# Designing a helical minibinder against a DUF86 protein

The target is a DUF86 domain-containing protein from Planctomycetales, and the sequence used here may be one domain of it.

Target sequence: MTKDFDAHKLTWAVLLGRWVQFARSALALPDDAMGRALRASVPDIIGLQAVTMALGEAELLEPDERALGLDRARVLIQRHTRNLHTLFKDEGLPAKLTELIDDANDAVQQVEAMFDE

Starting binder, 68 residues: MDEKEERYLKLELKAAKIAKKAFDRMIEYAKKHPGDTELAEIVRKFKDETPEFFDLYKKYIEEKLKEL

This is the structural model for those sequences.
């Protein structure tokens, strides 16, 4: 069967790029309290992206794995968002990070809509 | 008892393998569609970096599972 790559998976590839760029930037920060806190977020960010990409390959997951993956993706987004808001509580969350969080929530909602039938 | 966390971590390990395969397919798509220059730049940039992040993440999850 000849197919073009699914456009929804390309959207998730772009989100992966944004999160990997965030992780790369965080790893380059000075070793001060802010830099260390942002670097501690990196595993959750990569995990969130891996889980959402895997949910996009739903045929490779059992139904209980899909449900667990959606639950985990929401836990990871909520944990990361809470940590960032705590870290930036006095300055306010930078627009670039807000955009990344919004993009991640949109991706999870898109995957959840796919499973509502 | 950390049974829920263990289930999460095992799922995340499987997800890292699937995500790497999905990214390999993105690389092949970009080769077939060179006119999409923005996507090609994203894929080219992360082709060299992204498999390392998933491999490092996999190692991280394996260590977390040992801690349970």
């Amino acid at each position: 069967m000849t197919k073009d790559f699914d456009a929804h998976k390309l959207t998730w590839a772009v989100l992966l790029g944004r999160w990997v760029q965030f992780a790369r930037s965080a790893l380059a920060l000075p070793d001060d309290a802010m830099g260390r806190a942002l670097r501690a977020s990196v595993p959750d960010i990569i995990g969130l992206q891996a889980v959402t990409m895997a949910l996009g390959e739903a045929e490779l997951l059992e139904p209980d794995e899909r449900a667990l993956g959606l639950d985990r993706a929401r836990v990871l987004i909520q944990r990361h968002t809470r940590n960032l808001h705590t870290l930036f509580k006095d300055e306010g969350l930078p627009a670039k990070l807000t955009e990344l969080i919004d993009d991640a929530n949109d991706a999870v909602q898109q995957v959840e809509a796919m499973f509502d039938e | 008892m950390d049974e829920k966390e263990e289930r999460y971590l095992k799922l995340e390990l499987k997800a890292a393998k699937i995500a790497k395969k999905a990214f390999d397919r993105m690389i092949e798509y970009a080769k077939k569609h060179p006119g999409d220059t923005e996507l090609a730049e994203i894929v080219r940039k992360f082709k060299d970096e992204t498999p390392e992040f998933f491999d490092l993440y996999k190692k991280y999850i394996e260590e977390k599972l040992k801690e349970l």

The target's site is mostly helical. It combines nonpolar residues such as Leu16, Val20, Ile46, Ala50 and Leu68 with charged ones such as Lys9, Arg24, Glu57, Glu65 and Arg72. The binder meets it with two helices.

All structures and effects described here are computed predictions of the interface, and none is measured. Each design mutates the baseline, the best binder so far, and is compared with it.

## Helix 1 and its target partners

The first design changes binder arginine 7 to isoleucine, tyrosine 8 to glutamine and isoleucine 18 to arginine. Predicted binding is greatly reduced. In the baseline, Arg7 and Tyr8 rest on target Leu68, Tyr8 hydrogen-bonds to target Asp71, and Ile18 lies against target Ala54, Glu57 and Leu60. The mutant cannot be placed reliably on the target. Losing an aromatic ring or crowding a charge into the Ile18 site could be responsible, but the effects cannot be separated.

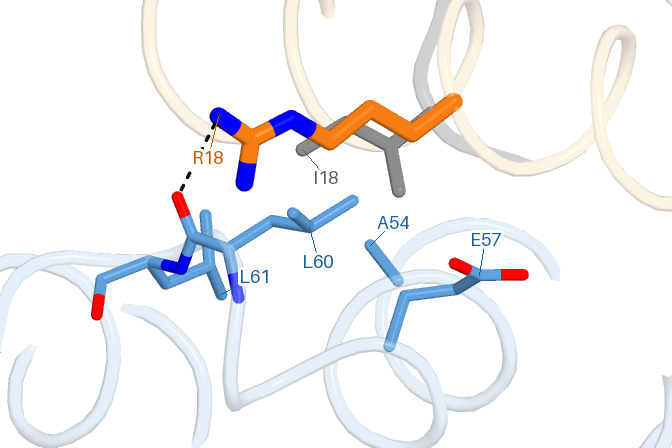
Isoleucine 18 to arginine, with the old side chain in gray, the new one in orange, and target Ala54, Glu57, Leu60 and Leu61 in blue. In every panel, a dashed line is a polar contact in that particular model; a bond that most other predictions lack is treated as absent in the text.

Changing leucine 11 to tyrosine, alanine 15 to methionine and arginine 25 to glutamine is strongly disfavored by the calculation. Baseline Leu11 touches target Leu68, Ala15 sits against target Ala50 and Val51, and Arg25 forms a salt bridge with target Glu57. No dependable bound arrangement emerges for the mutant. The larger side chains may hold the helix off the surface, though the removed charge could also matter.

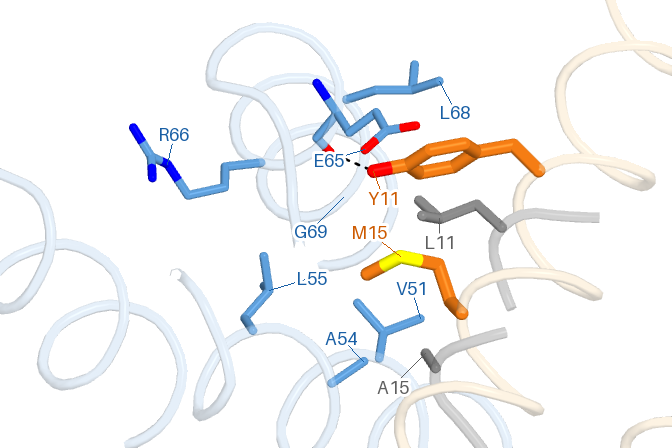
Alanine 15 to methionine and leucine 11 to tyrosine, with target residues including Val51, Ala54, Glu65 and Leu68.

With glutamate 12 to aspartate, predicted binding is improved. Glu12 both packs against target Arg72 and pairs with its charge. Asp12 keeps only the salt bridge, while binder Tyr57 gains contact with target Pro43. The shorter acid may let the helices settle more closely. This design becomes the baseline.

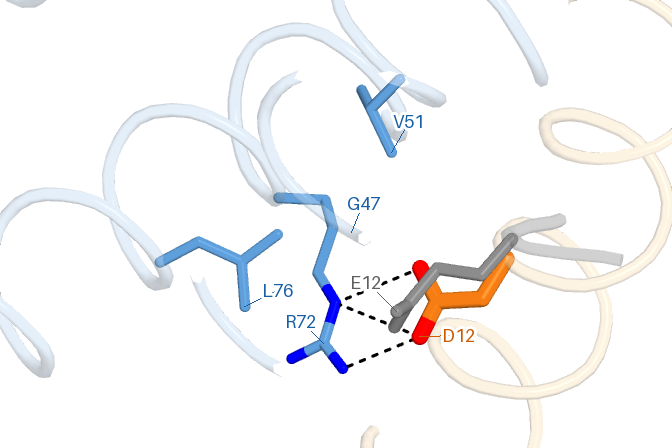
Glutamate 12 to aspartate, with target Gly47, Val51, Arg72 and Leu76.

## Packing across both helices

Next come lysine 21 to isoleucine in helix 1 and leucine 39 to phenylalanine in helix 2, a pair the calculation favors. Lys21 only grazes target Leu60, whereas Ile21 packs against it. Leu39 has no lasting target contact, but Phe39 reaches target Lys9 and Ala13. Elsewhere, binder Phe23 and Thr50 gain contact with target Leu16, and Arg25 pairs with target Glu59. Added nonpolar coverage plausibly helps, though neither mutation is tested alone. Both are carried forward.

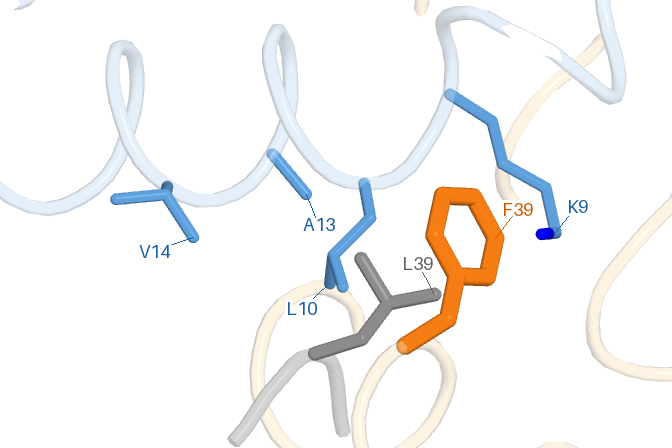
Leucine 39 to phenylalanine, with target Lys9, Leu10, Ala13 and Val14.

Mutating tyrosine 57 to valine reduces predicted binding. The helix 2 tyrosine covers target Pro43, Ile46 and Gly47, and valine no longer reaches the glycine. Binder Phe54 also loses target Gln49, although Met26 gains target Met53. A broad ring probably suits the open surface over a glycine better than a short, branched side chain does.

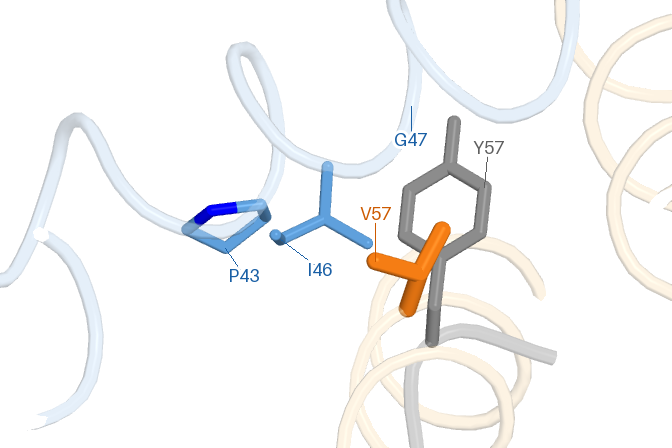
Tyrosine 57 to valine, with target Pro43, Ile46 and Gly47.

The next design combines lysine 4 to valine, alanine 22 to serine and phenylalanine 46 to asparagine, and predicted binding is improved. In helix 1, Lys4 scarcely meets target Asp71, and Val4 makes no stable contact. Ser22 keeps alanine's packing on target Met53 and Glu57 and adds a hydrogen bond to that glutamate. In helix 2, Phe46 lies on target Gly17 and Val20, while Asn46 lies on Leu16 and Val20. The hydrogen bond is an appealing explanation, but its effect is not isolated. All three mutations enter the baseline.

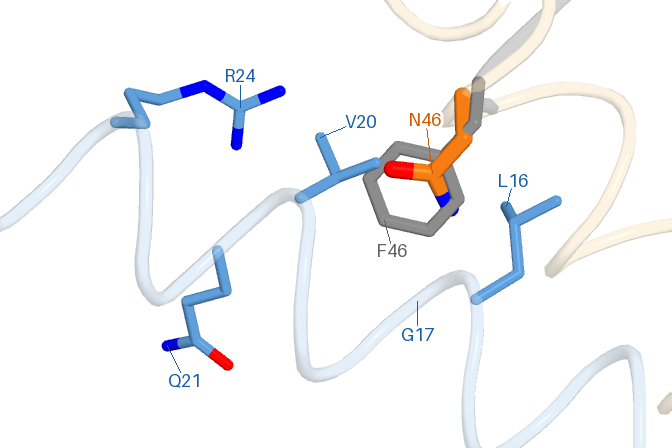
Phenylalanine 46 to asparagine, with target Leu16, Gly17, Val20, Gln21 and Arg24.

The calculation disfavors methionine 26 to glutamine. Met26, in helix 1, nestles against target Phe5, Trp12 and Ala13. Gln26 loses Phe5 and only brushes Trp12, Ala13, Leu16 and Met53, although binder Glu49 gains packing on target Arg24. The two side chains are similar in length, so the likely problem is a polar amide in nonpolar surroundings.

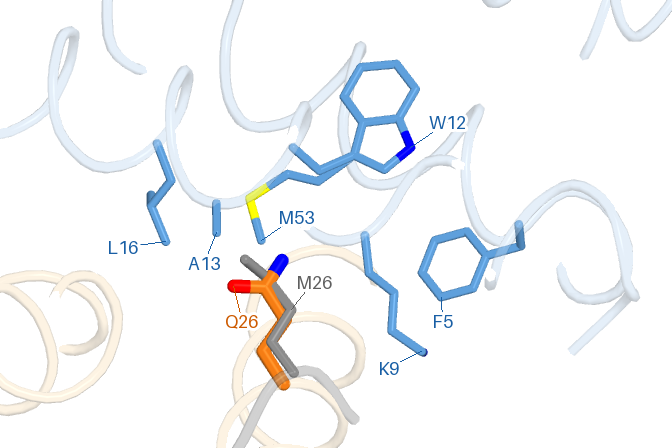
Methionine 26 to glutamine, with target residues including Phe5, Trp12, Ala13 and Leu16.

Phenylalanine 54 to leucine leaves predicted binding essentially unchanged, so the baseline stays. The helix 2 ring contacts target Trp19, Ile46, Gln49, Ala50 and Met53. Leucine makes only light contact with Ile46 and Ala50, and binder Leu11 loses target Glu65. The contacts do not explain why this costs so little, but a smaller nonpolar side chain appears tolerable here.

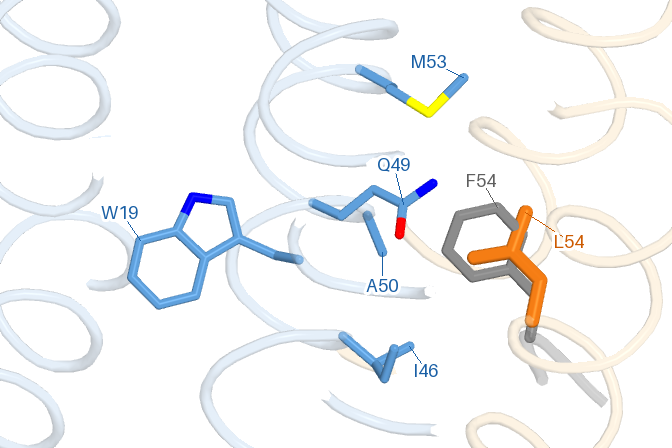
Phenylalanine 54 to leucine, with target Trp19, Ile46, Gln49, Ala50 and Met53.

## The helix 1 face from Glu5 to Ala19

With glutamate 5 to tyrosine, leucine 11 to alanine and lysine 14 to methionine together, predicted binding is reduced. Neither Glu5 in this baseline nor Tyr5 holds a target contact. Leu11 spans target Glu65, Leu68 and Arg72, while Ala11 reaches only Leu68. Met14 still touches target Glu65 but gives up lysine's salt bridge to it and its packing on target Leu61. Binder Arg7 and Asn46 also lose packing. Both thinner coverage and the missing charge pair may contribute.

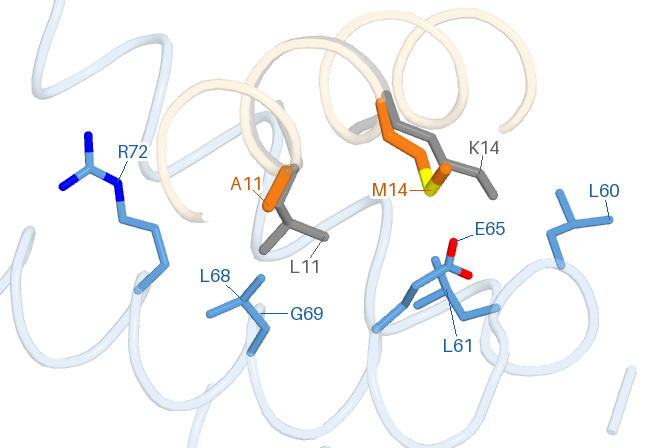
Leucine 11 to alanine and lysine 14 to methionine, with target residues including Leu61, Glu65, Leu68 and Arg72.

Alanine 15 to glutamine, on its own, sharply reduces predicted binding. Alanine's methyl group fits against target Ala50 and Val51, whereas glutamine leaves both and contacts target Ala54. Binder Arg7 loses target Leu68, and Ala19 loses target Met53. There seems to be room for only a small side chain, which also fits the earlier design containing Met15.

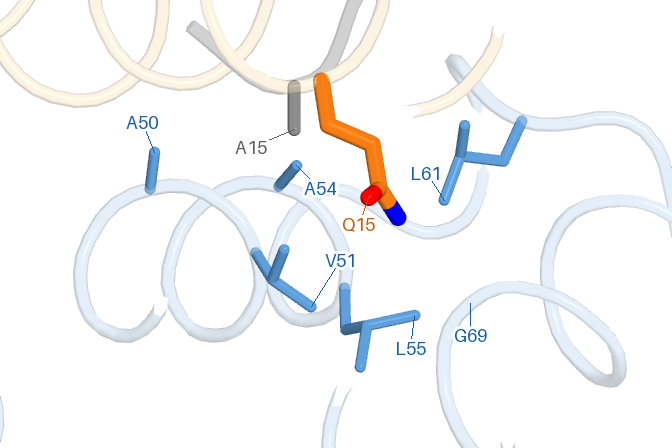
Alanine 15 to glutamine, with target residues including Ala50, Val51 and Ala54.

One turn along the helix, alanine 19 to serine is disfavored by the calculation. Both side chains touch target Ala50 and Met53, but binder Leu11 loses target Glu65 and Asn46 loses target Leu16. Unlike Ser22, this serine gains no hydrogen bond to the target, so the cost may come from burying an unpaired hydroxyl.

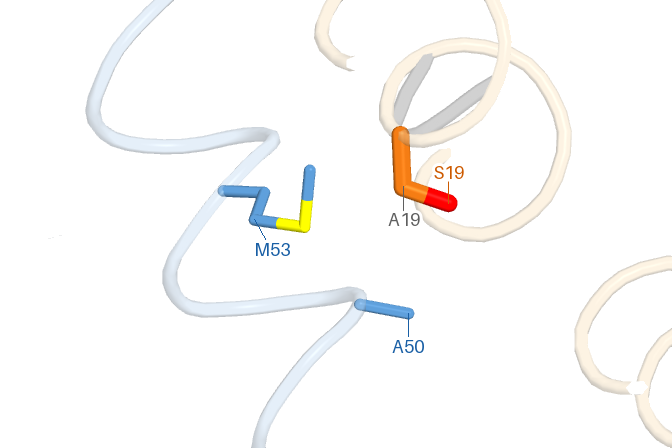
Alanine 19 to serine, with target Ala50 and Met53.

## Helix 2 and the surrounding positions

Predicted binding is about the same with phenylalanine 53 to tyrosine, and the mutation is not kept. Either ring packs against target Val20, Ala23, Leu27 and Ile46, though tyrosine loses target Trp19. The shared aromatic surface probably does most of the work, with no evident benefit from the hydroxyl.

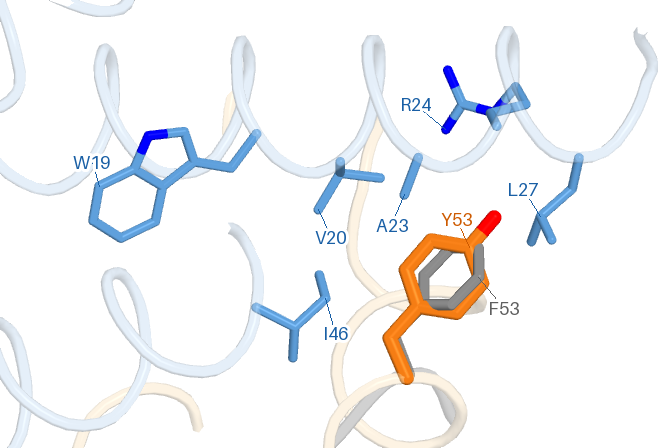
Phenylalanine 53 to tyrosine, with target Trp19, Val20, Ala23, Arg24, Leu27 and Ile46.

Glutamate 49 to lysine likewise leaves predicted binding unchanged, and the baseline stands. Glu49 touches target Val20 and forms a salt bridge with target Arg24, while Lys49 simply lies against the arginine. Tolerance of a charge reversal suggests that this salt bridge contributes little, perhaps because water competes for both charges.

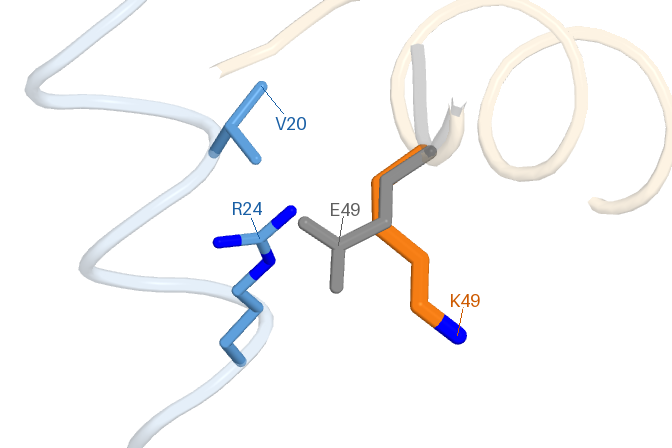
Glutamate 49 to lysine, with target Val20 and Arg24.

Back in helix 1, leucine 9 to tryptophan reduces predicted binding. Both residues make only glancing contact with target Arg72. The large ring adds no packing on the target, and the contacts do not account for the decline.

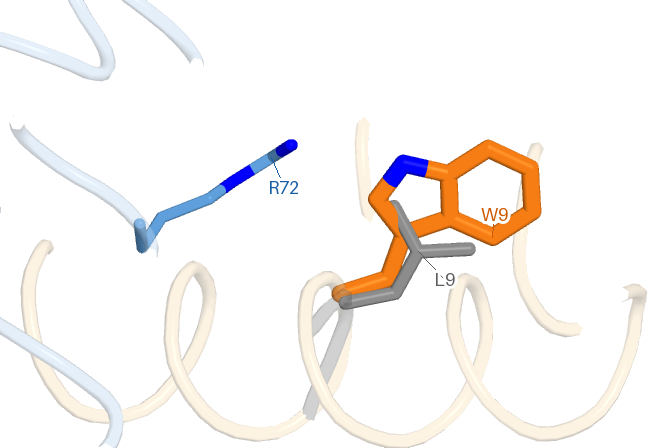
Leucine 9 to tryptophan, with target Arg72.

Phenylalanine 54 to glutamate is disfavored by the calculation. The ring's packing around target Trp19, Ile46, Ala50 and Met53 disappears, leaving a faint contact with target Gln49, and binder Asn46 loses target Leu16. Leucine also sheds contacts here without a clear penalty, so the likelier cause is a charge placed in a largely nonpolar pocket.

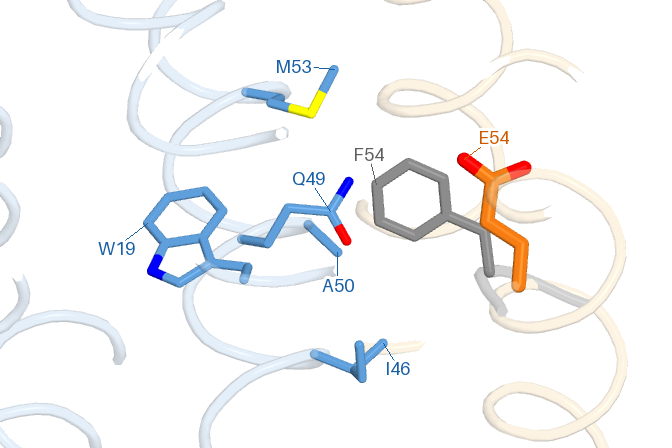
Phenylalanine 54 to glutamate, with target Trp19, Ile46, Gln49, Ala50 and Met53.

## Charged and polar positions on both helices

Combining leucine 11 to lysine, arginine 25 to glycine and tyrosine 29 to glutamine greatly reduces predicted binding. Lys11 gains a salt bridge with target Glu65 but loses leucine's packing on target Leu68 and Arg72. Gly25 gives up the salt bridges to target Glu57 and Glu59, and glycine tends to destabilize helices. Tyr29 rests on target Phe5 and Lys9, whereas Gln29 only skims Asp6 and Lys9. Binder Tyr8 and Lys14 lose packing too. The new charge pair apparently cannot offset losses spread along helix 1, though no single mutation can be blamed.

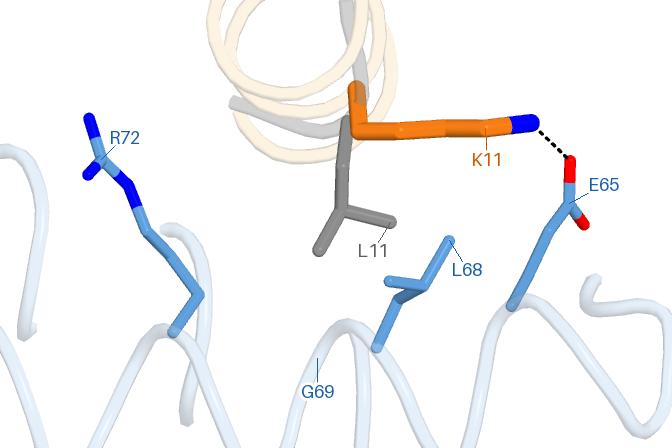
Leucine 11 to lysine, with target Glu65, Leu68, Gly69 and Arg72.

Glutamate 62 to lysine, in helix 2, improves predicted binding and is carried forward. Neither side chain has a persistent target contact. Elsewhere, binder Ile21 loses target Leu60, Arg25 loses its salt bridge with target Glu59, and Phe54 loses target Met53. These changes do not explain the gain, which might reflect overall charge or interactions within the binder.

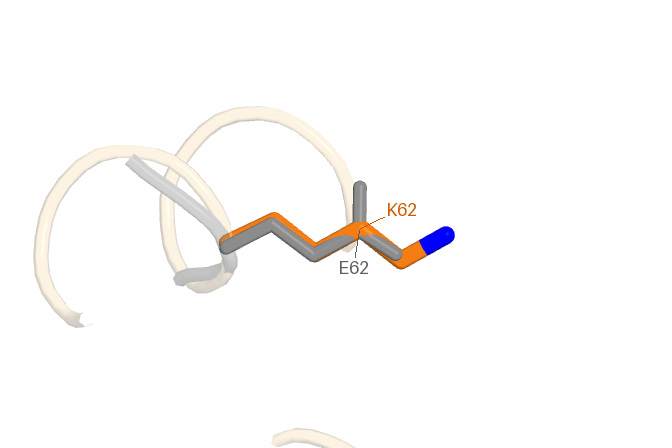
Glutamate 62 to lysine, with no target residue near enough to be drawn.

## The whole interface

The best design is this last baseline, which carries Val4, Asp12, Ile21, Ser22, Phe39, Asn46 and Lys62. Its predicted binding is greatly improved over the start, and its interface is modelled with confidence.

Final binder sequence: MDEVEERYLKLDLKAAKIAKISFDRMIEYAKKHPGDTEFAEIVRKNKDETPEFFDLYKKYIKEKLKEL

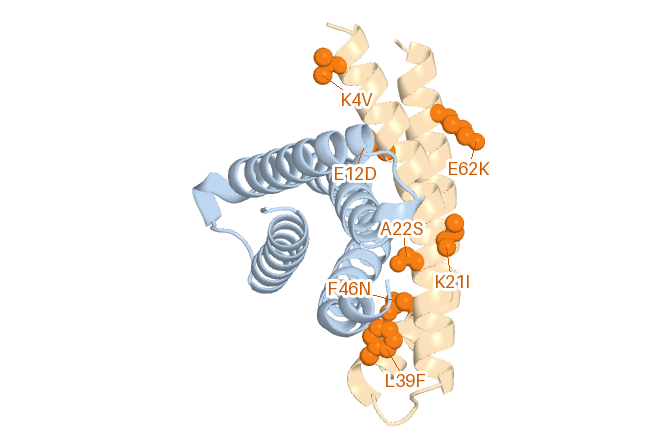
The final complex, with the target in pale blue, the binder in pale orange, and side chains that differ from the start as orange spheres.

The predictions favor a binder whose helix 1 lies close to target Ala50, Val51 and Met53, with alanines at binder positions 15 and 19. Around these, they favor methionine at 26 against target Phe5 and Ala13. The best design also keeps Tyr8, Leu11, Ile18 and Tyr29 for packing, although these are changed only in combination.

On helix 2, the calculation favors tyrosine over valine at 57, above target Pro43, Ile46 and Gly47. It accepts phenylalanine or tyrosine at 53, and phenylalanine or leucine at 54. Phe39, introduced with Ile21, extends coverage to target Lys9, Leu10 and Ala13.

Among polar contacts, aspartate at binder 12 is favored over glutamate opposite target Arg72. The best design also pairs Lys14 with target Glu65, and Ser22 and Arg25 with target Glu57, though their separate value is unknown. Glutamate and lysine perform alike at 49, and lysine is favored at 62 without a clear structural reason.

The predictions argue against bulk at 15, a hydroxyl at 19, an amide at 26, an acid at 54 and tryptophan at 9. Overall, they favor close nonpolar packing, with polar groups placed where the target offers a partner.